Student: The target is the ribbon-helix-helix antitoxin of a Bacteriovoracales toxin-antitoxin system.

Target sequence: MSNVKSFDEAIQLLRNAVKYSTIENQKHIDLSLVNAGERLEYQKALMVVQSAVSRGEFSQAEVNEKLGII

Starting binder: SFKKAVQDLEDAIEEVLEKGTKKTIKKVLRALERLLKRAKNKTLRFIIRIAIKNVKKEDTAEAAEGFAAFVSFMLGQIKEVAKKAGEGAEDFSN

Backbone model:
């Protein structure tokens, strides 16, 4: 099992799953387009990020800004 | 109601964290589908549909914590969009 990602590493990885909708003029996270073999790693990154939100270290809005999905 | 559907989704996420079974994952899917039925705003419906699409692709209890983290993240997005769109404000109509 690979080492636990840092928050910054998790954000960096998650940016690869950000998609842009021209119809909604909005960015969003979509893991359905990530290869099945890689999806677990993206989910682990979300665990790191959402754990930080749960601890109050970052707000959901701050995470959204770091991912560029506002 | 939209508010009830959000509570049902929160409960379903907690069950995934506790049990992590395919049955609890399906409860999350059903809760998302109920949210979609209550949503009127186009952006809100889009975000809920993305969540549903992703949940349907995850058919494994092996990553229950990761699954729950994803759905919790999407719920955060759903709540923010719903707030901006005024959805779930049924208390104002009373």
């Amino acid at each position: 099992m690979s080492n636990v990602k840092s928050f910054d590493e998790a954000i960096q990885l998650l940016r690869n799953a950000v998609k842009y909708s021209t119809i909604e003029n909005q960015k969003h996270i979509d893991l359905s387009l990530v290869n099945a073999g890689e999806r677990l790693e993206y989910q682990k990154a979300l665990m790191v990020v959402q754990s930080a939100v749960s601890r109050g270290e970052f707000s959901q809005a701050e995470v959204n800004e770091k991912l560029g999905i506002i | 109601s939209f508010k009830k559907a959000v509570q049902d989704l929160e409960d379903a996420i907690e069950e995934v964290l506790e049990k992590g079974t395919k049955k609890t994952i399906k409860k999350v899917l059903r809760a998302l589908e109920r949210l979609l039925k209550r949503a009127k705003n186009k952006t809100l419906r889009f975000i809920i549909r993305i969540a549903i699409k992703n949940v349907k692709k995850e058919d494994t209890a092996e990553a229950a914590e990761g699954f729950a983290a994803f759905v919790s993240f999407m719920l955060g997005q759903i709540k923010e969009v719903a707030k901006k769109a005024g959805e779930g404000a049924e208390d104002f109509s009373n």

All structures and binding outcomes here are computed, with nothing measured.

The first trial gives the binder serine in place of both Phe46 and Ile50, and asparagine in place of Lys53. What do the originals touch?

Tutor: All sit on binder helix 3. Phe46 rests against target Ser21, Glu24 and His28, Ile50 meets His28 and Asp30, and Lys53 forms a salt bridge with Asp30. Predicted binding is reduced, and no reliable pose emerges. The shorter side chains probably give up both packing and charge pairing.

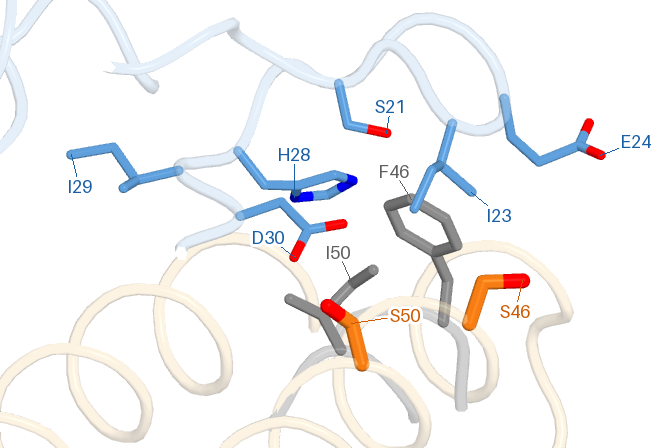
Serine in place of Phe46 and Ile50 near target Glu24, His28 and Asp30, with old side chains gray, new ones orange and target residues blue. Dashes in these pictures mark polar contacts in a single prediction; the text goes by what most predictions agree on, which may be fewer bonds.

Student: What about arginine in place of Lys57, and aspartate in place of both Glu58 and Ala69?

Tutor: Lys57 touches target Ser32, Glu58 pairs with target Arg39, and Ala69 meets target Met47. This is predicted to be damaging. Asp58 keeps the salt bridge and Arg57 hydrogen-bonds to Ser32's backbone, but Asp69 puts a charge against nonpolar Met47, a plausible cost.

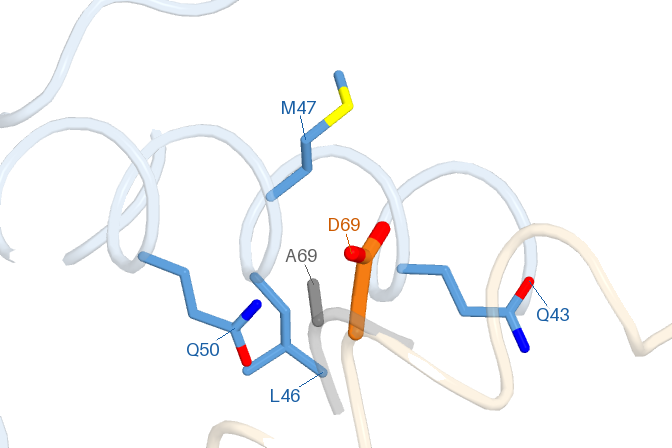
Aspartate in place of Ala69, near target Leu46 and Met47.

Student: And tryptophan in place of Glu58, glutamate in place of Phe73, and alanine in place of Val81?

Tutor: Glu58 pairs with target Arg39, Val81 has no steady partner, and Phe73, on helix 4, nestles among target Ile29, Leu46, Gln50 and Leu67. The variant is far less likely to bind, by the model, and has no dependable pose. Burying a charge in that largely hydrophobic patch is the likeliest cause.

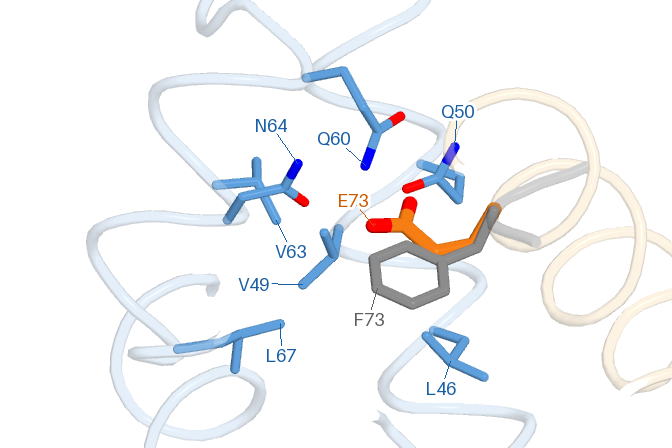
Glutamate in place of Phe73, overlaid on the earlier pose near target Leu46, Gln50 and Leu67.

Student: Next come phenylalanine in place of Glu58, methionine in place of Phe70, and asparagine in place of Gly76.

Tutor: Glu58, in a loop, holds that salt bridge, Phe70 touches target Leu31 and Leu46, and Gly76 has no regular contact. Predicted binding is improved, making this the running best. Phe58 lies against target Leu31, Arg39 and Gln43, Met70 keeps Leu46, and Asn76 hydrogen-bonds to target Gln60. The added packing and bond may outweigh the lost salt bridge, though no single change can be credited.

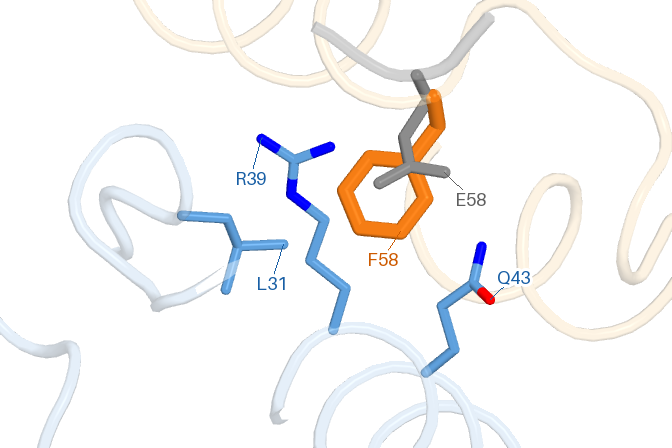
Phenylalanine in place of Glu58, with target Leu31, Arg39 and Gln43.

Student: From there, how about glutamine in place of Ile50, alanine in place of Gly66, and glycine in place of Ala69?

Tutor: Ile50 leans on target His28, Gly66 grazes target Gln43 and Met47, and Ala69 contacts target Leu46, Met47 and Gln50. The set is predicted to be damaging. Gln50 of the binder hydrogen-bonds to His28 and Ala66 reaches target Gln43 and Lys44, but Gly69 hardly makes contact and Asn76 loses its bond. The losses may exceed the gains.

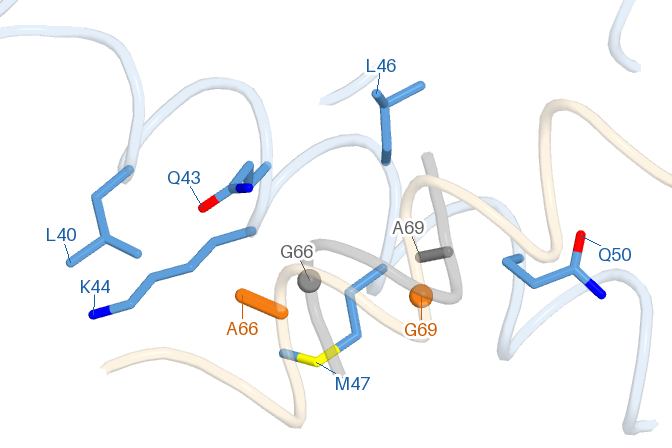
Glycine in place of Ala69 and alanine in place of Gly66, near target Gln43, Lys44 and Met47.

Student: Suppose we have threonine in place of Phe46, glutamine in place of Glu62, and tyrosine in place of Gln77?

Tutor: Phe46 covers target Ser21, Glu24, Gln26 and His28, Glu62 has no steady partner, and Gln77 hydrogen-bonds to target Asn64. Binding is less likely, by the model. Tyr77 bonds instead to target Lys27's backbone, while Thr46 only brushes Glu24. Threonine seems too small to replace the ring.

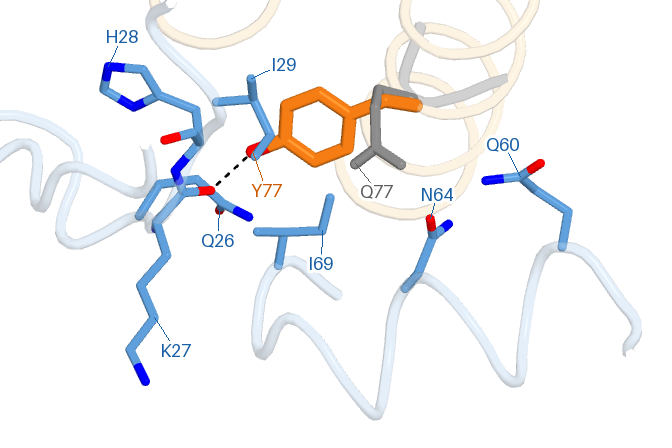
Tyrosine in place of Gln77, near target Lys27, His28, Asn64 and Ile69.

Student: What of alanine in place of Phe46, valine in place of Asn54, and glycine in place of Ala69?

Tutor: Phe46 covers the target's His28 patch, Ala69 meets target Met47 and its neighbours, and Asn54 hydrogen-bonds to the backbone of target Ile29 and Leu31. Predicted binding is sharply reduced, with no trustworthy pose. Valine's side chain cannot make those bonds, and losing the ring probably compounds the harm.

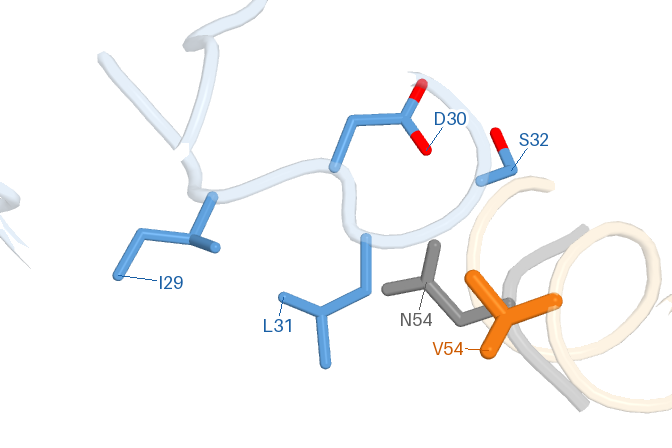
Valine in place of Asn54, beside target Ile29 and Leu31.

Student: Then alanine in place of Lys57, aspartate in place of Ala63, and glycine in place of Ala69?

Tutor: Lys57 touches target Ser32 and sits near the like charge of target Arg39. Ala63 skims target Gln43, and Ala69 meets target Leu46, Met47 and Gln50. The combination is predicted to be advantageous and becomes the running best. Ala57 keeps the Ser32 contact, Asp63 lies near target Lys44, and Gly69 again makes little contact. Relief of the repulsion may help, and glycine at 69 is evidently compatible with a gain.

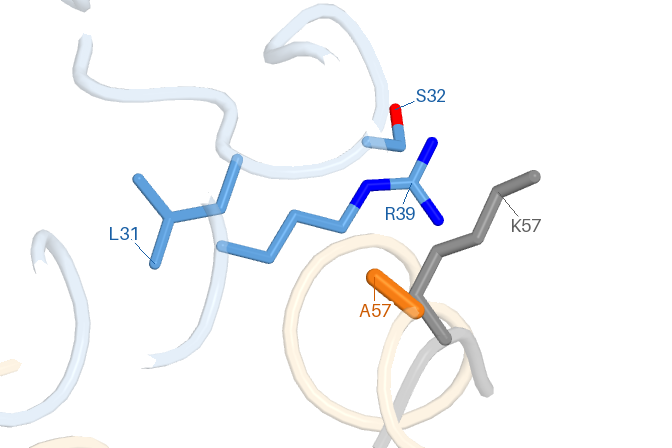
Alanine in place of Lys57, near target Ser32 and Arg39.

Student: How do aspartate in place of both Asn54 and Glu62, and arginine in place of Gln77, fare?

Tutor: Asn54 bonds to the target backbone, Glu62 now touches target Leu40, and Gln77 bonds to target Asn64. Predicted binding is reduced. Asp54 still reaches backbone but sits beside the negative target Asp30, which probably repels it. Asp62 loses Leu40, and Arg77 trades Asn64 for target Lys27's backbone.

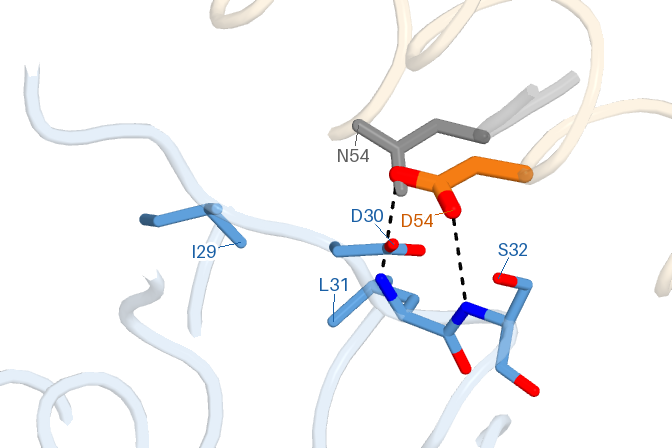
Aspartate in place of Asn54, near target Asp30, Leu31 and Ser32.

Student: And tyrosine in place of both Lys53 and Glu62, with tryptophan in place of Asn54?

Tutor: On the target, Lys53 pairs with Asp30, Asn54 bonds to Ile29 and Leu31, and Glu62 touches Leu40. The model makes binding much less likely. Tyr53 meets target Ser32, Trp54 lies against Ile29, Leu31 and Leu46, and Tyr62 scarcely touches anything. Bulk apparently cannot replace the salt bridge and backbone bonds.

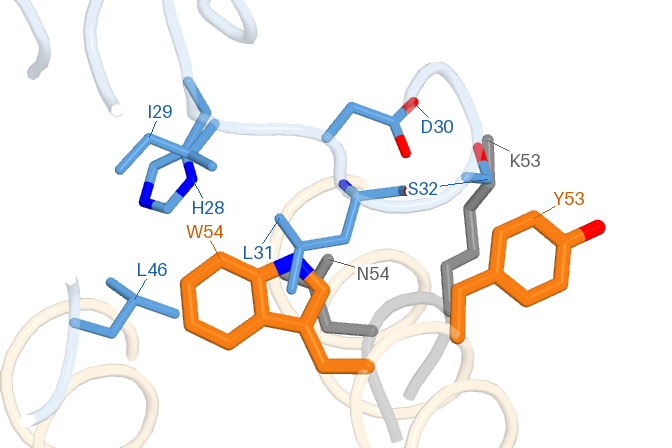
Tryptophan in place of Asn54 and tyrosine in place of Lys53, near target Ile29, Asp30, Leu31 and Ser32.

Student: What about aspartate in place of Asn41, and alanine in place of both Gly66 and Gly69?

Tutor: Asn41 has no steady contact, and both glycines only skim the target helix carrying Met47. Predicted binding is improved, and this is now the running best. Ala66 fits against target Gln43, Lys44 and Met47, Ala69 regains Met47, and Asp41 stays clear. The methyl groups probably fill small gaps while steadying helix 4. Ala66 also featured in an earlier setback, so its company seems to matter.

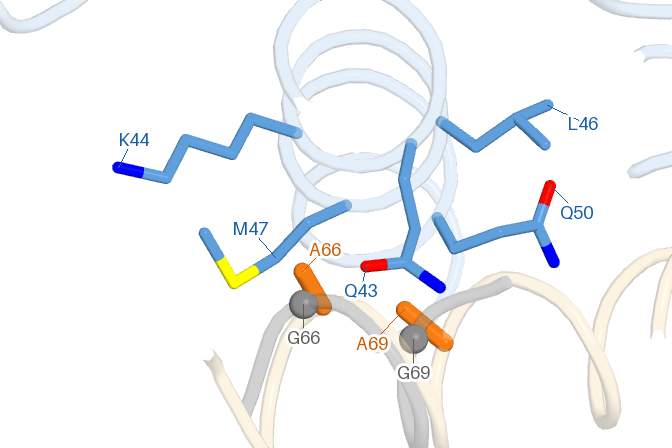
Alanine in place of Gly66 and Gly69, near target Gln43, Lys44 and Met47.

Student: Next are leucine in place of Phe67, glycine in place of Ser72, and tyrosine in place of Asn76.

Tutor: Phe67 rests on target Gln43, Ser72 grazes target Gln50, and Asn76 bonds to target Gln60. These are predicted to be very damaging. Leu67 loses its contact, and Tyr76 touches Gln60 without the hydrogen bond. Both losses may count, and glycine may also loosen the helix.

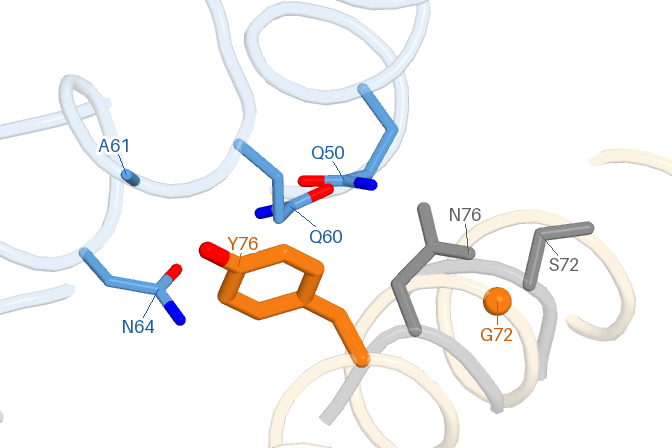
Tyrosine in place of Asn76 and glycine in place of Ser72, near target Gln50 and Gln60.

Student: And phenylalanine in place of both Lys42 and Ala66, with tryptophan in place of Met70?

Tutor: Lys42 brushes target Glu24, Ala66 fits against target Gln43, Lys44 and Met47, and Met70 meets target Gln43 and Leu46. Predicted binding is greatly reduced. The binder shifts: Phe42 meets Glu24, Phe66 and Trp70 move toward target Leu31, and Phe46 leaves target His28. The new rings at 66 and 70 probably cannot fit the original arrangement.

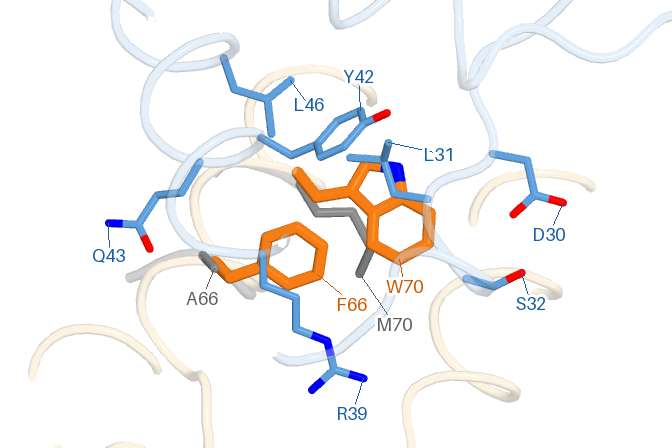
Phenylalanine in place of Ala66 and tryptophan in place of Met70, with the old binder overlaid on the new pose near target Leu31, Arg39 and Gln43.

Student: What happens with serine in place of Glu65, lysine in place of Met70, and asparagine in place of Phe73?

Tutor: Glu65 skims target Met47, while Met70 and Phe73 both touch target Leu46, Phe73 also reaching Ile29, Leu67 and Ile69. Binding becomes far less likely, by the model, and no pose is convincing. Polar side chains presumably leave this hydrophobic surface poorly covered.

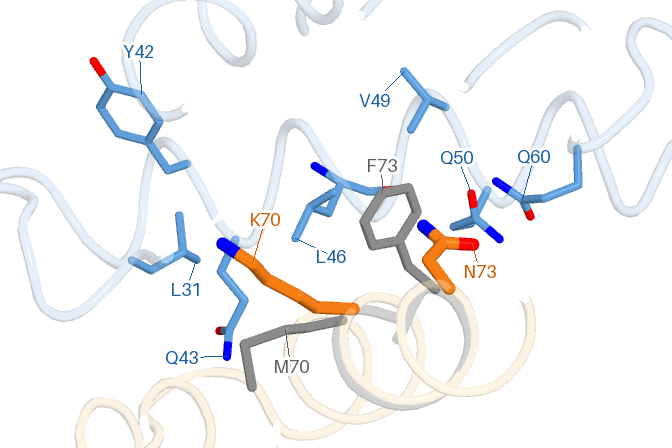
Asparagine in place of Phe73 and lysine in place of Met70, overlaid on the earlier pose near target Leu46 and Gln50.

Student: How about alanine in place of Glu62, tryptophan in place of Phe67, and arginine in place of Asn76?

Tutor: The originals contact target Leu40, Gln43 and Gln60, respectively. The trio is predicted to be strongly damaging. Ala62 loses its partner, Trp67 only grazes Gln43, and Arg76 touches Gln60 without bonding. As with tyrosine, a longer side chain at 76 may suit that bond poorly.

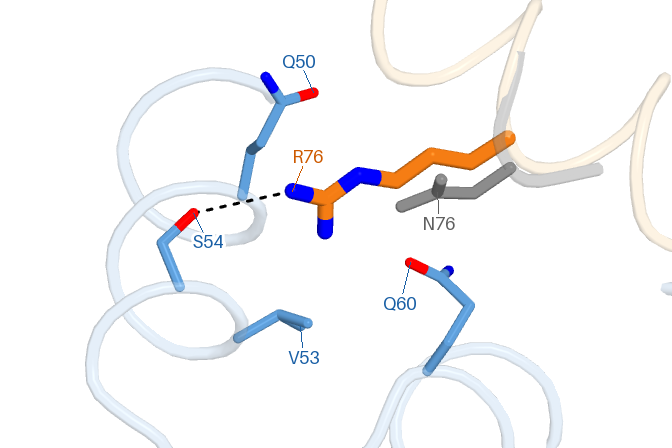
Arginine in place of Asn76, near target Gln50 and Gln60.

Student: Then tyrosine in place of Asn54, phenylalanine in place of Glu65, and histidine in place of Ala69?

Tutor: Asn54 bonds to the backbone of target Ile29 and Leu31, Glu65 skims target Met47, and Ala69 rests on it. Predicted binding is much reduced. Tyr54 keeps the Ile29 bond but loses the one to Leu31. Phe65 and His69 both contact Met47, yet binder Thr43 and Phe46 leave target Gln26. The extra bulk may disturb a close fit.

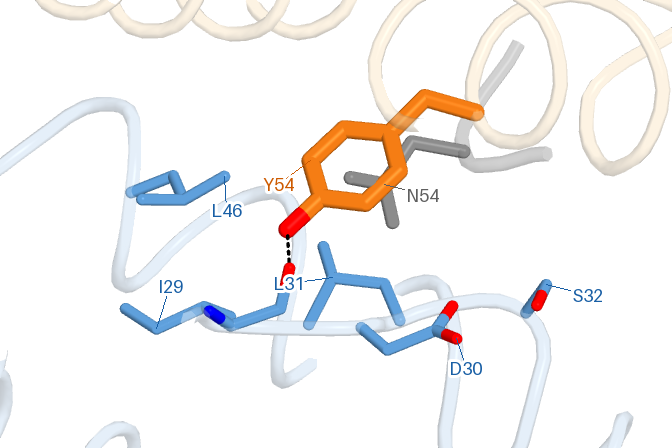
Tyrosine in place of Asn54, near target Ile29, Asp30 and Leu31.

Student: And methionine in place of Thr43, with serine in place of both Ala57 and Glu62?

Tutor: Thr43 touches target Gln26, Ala57 meets target Ser32 and bonds through its backbone to Arg39, and Glu62 touches target Leu40. This variant is less likely to bind, by the model. Met43 adds target Glu24, but Ser57 loses Arg39 and Ser62 loses Leu40, which may explain the decline.

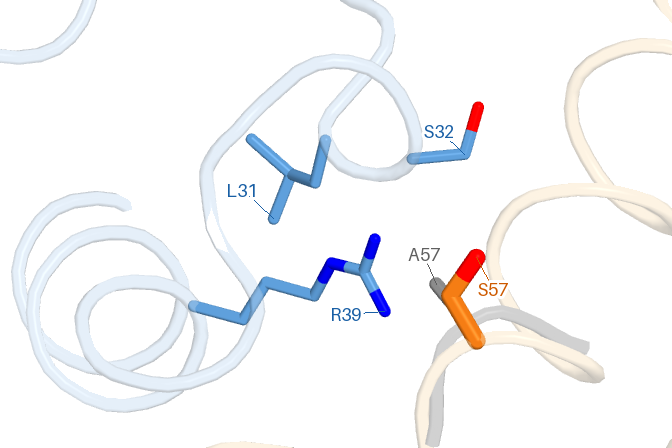
Serine in place of Ala57, near target Ser32 and Arg39.

Student: What about valine in place of Ala66, histidine in place of Phe73, and glutamate in place of Gln77?

Tutor: Ala66 sits against the target's Met47 helix, Phe73 fills the hydrophobic patch, and Gln77 bonds to target Asn64. The changes are predicted to be severely damaging, leaving no credible pose. Histidine may be too polar for that patch, and valine too wide for its spot.

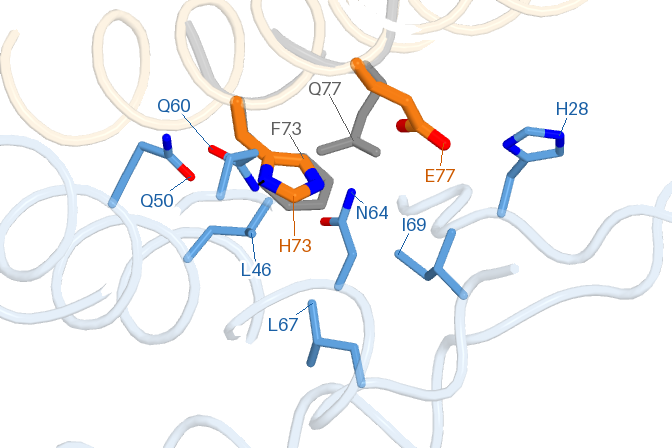
Histidine in place of Phe73 and glutamate in place of Gln77, near target Leu46, Asn64 and Leu67.

Student: Which design comes out best overall?

Tutor: The one from the eleventh trial. It differs from the start by Asp41, Ala57, Phe58, Asp63, Ala66, Met70 and Asn76. Its predicted binding is greatly improved, and its modelled interface is confident.

Final binder: SFKKAVQDLEDAIEEVLEKGTKKTIKKVLRALERLLKRAKDKTLRFIIRIAIKNVKAFDTAEDAEAFAAMVSFMLNQIKEVAKKAGEGAEDFSN

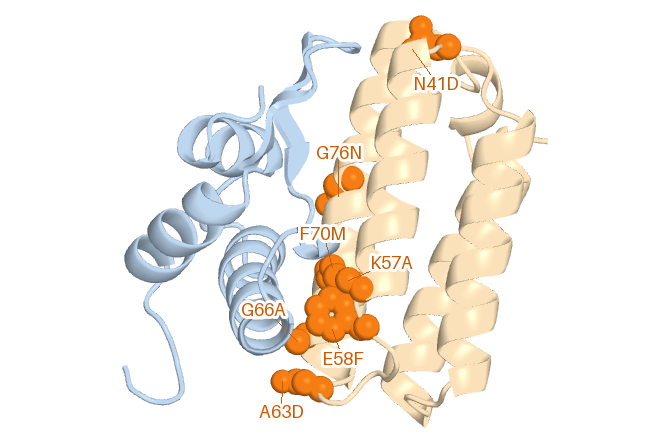
The final complex, target pale blue and binder pale orange, with side chains that differ from the start as orange spheres.

Student: So what does this target want from a binder?

Tutor: Changes came in groups, so each preference is an inference. The predictions favor hydrophobic anchors: Phe73 against target Ile29, Leu46 and Leu67, Met70 beside it, Phe46 and Ile50 over target His28, and Phe58 against target Leu31 and Arg39. They favor small alanines at 57, 66 and 69, where the chains approach closely.

Among the polar contacts, they favor Asn54 bonding to target backbone, Asn76 and Gln77 bonding to target Gln60 and Asn64, and salt bridges from Lys53 to target Asp30 and from Asp63 to target Lys44. They disfavor polar residues at 73, small ones at 46, bulky ones at 54, 66 and 76, and like charges beside target Asp30 or Arg39.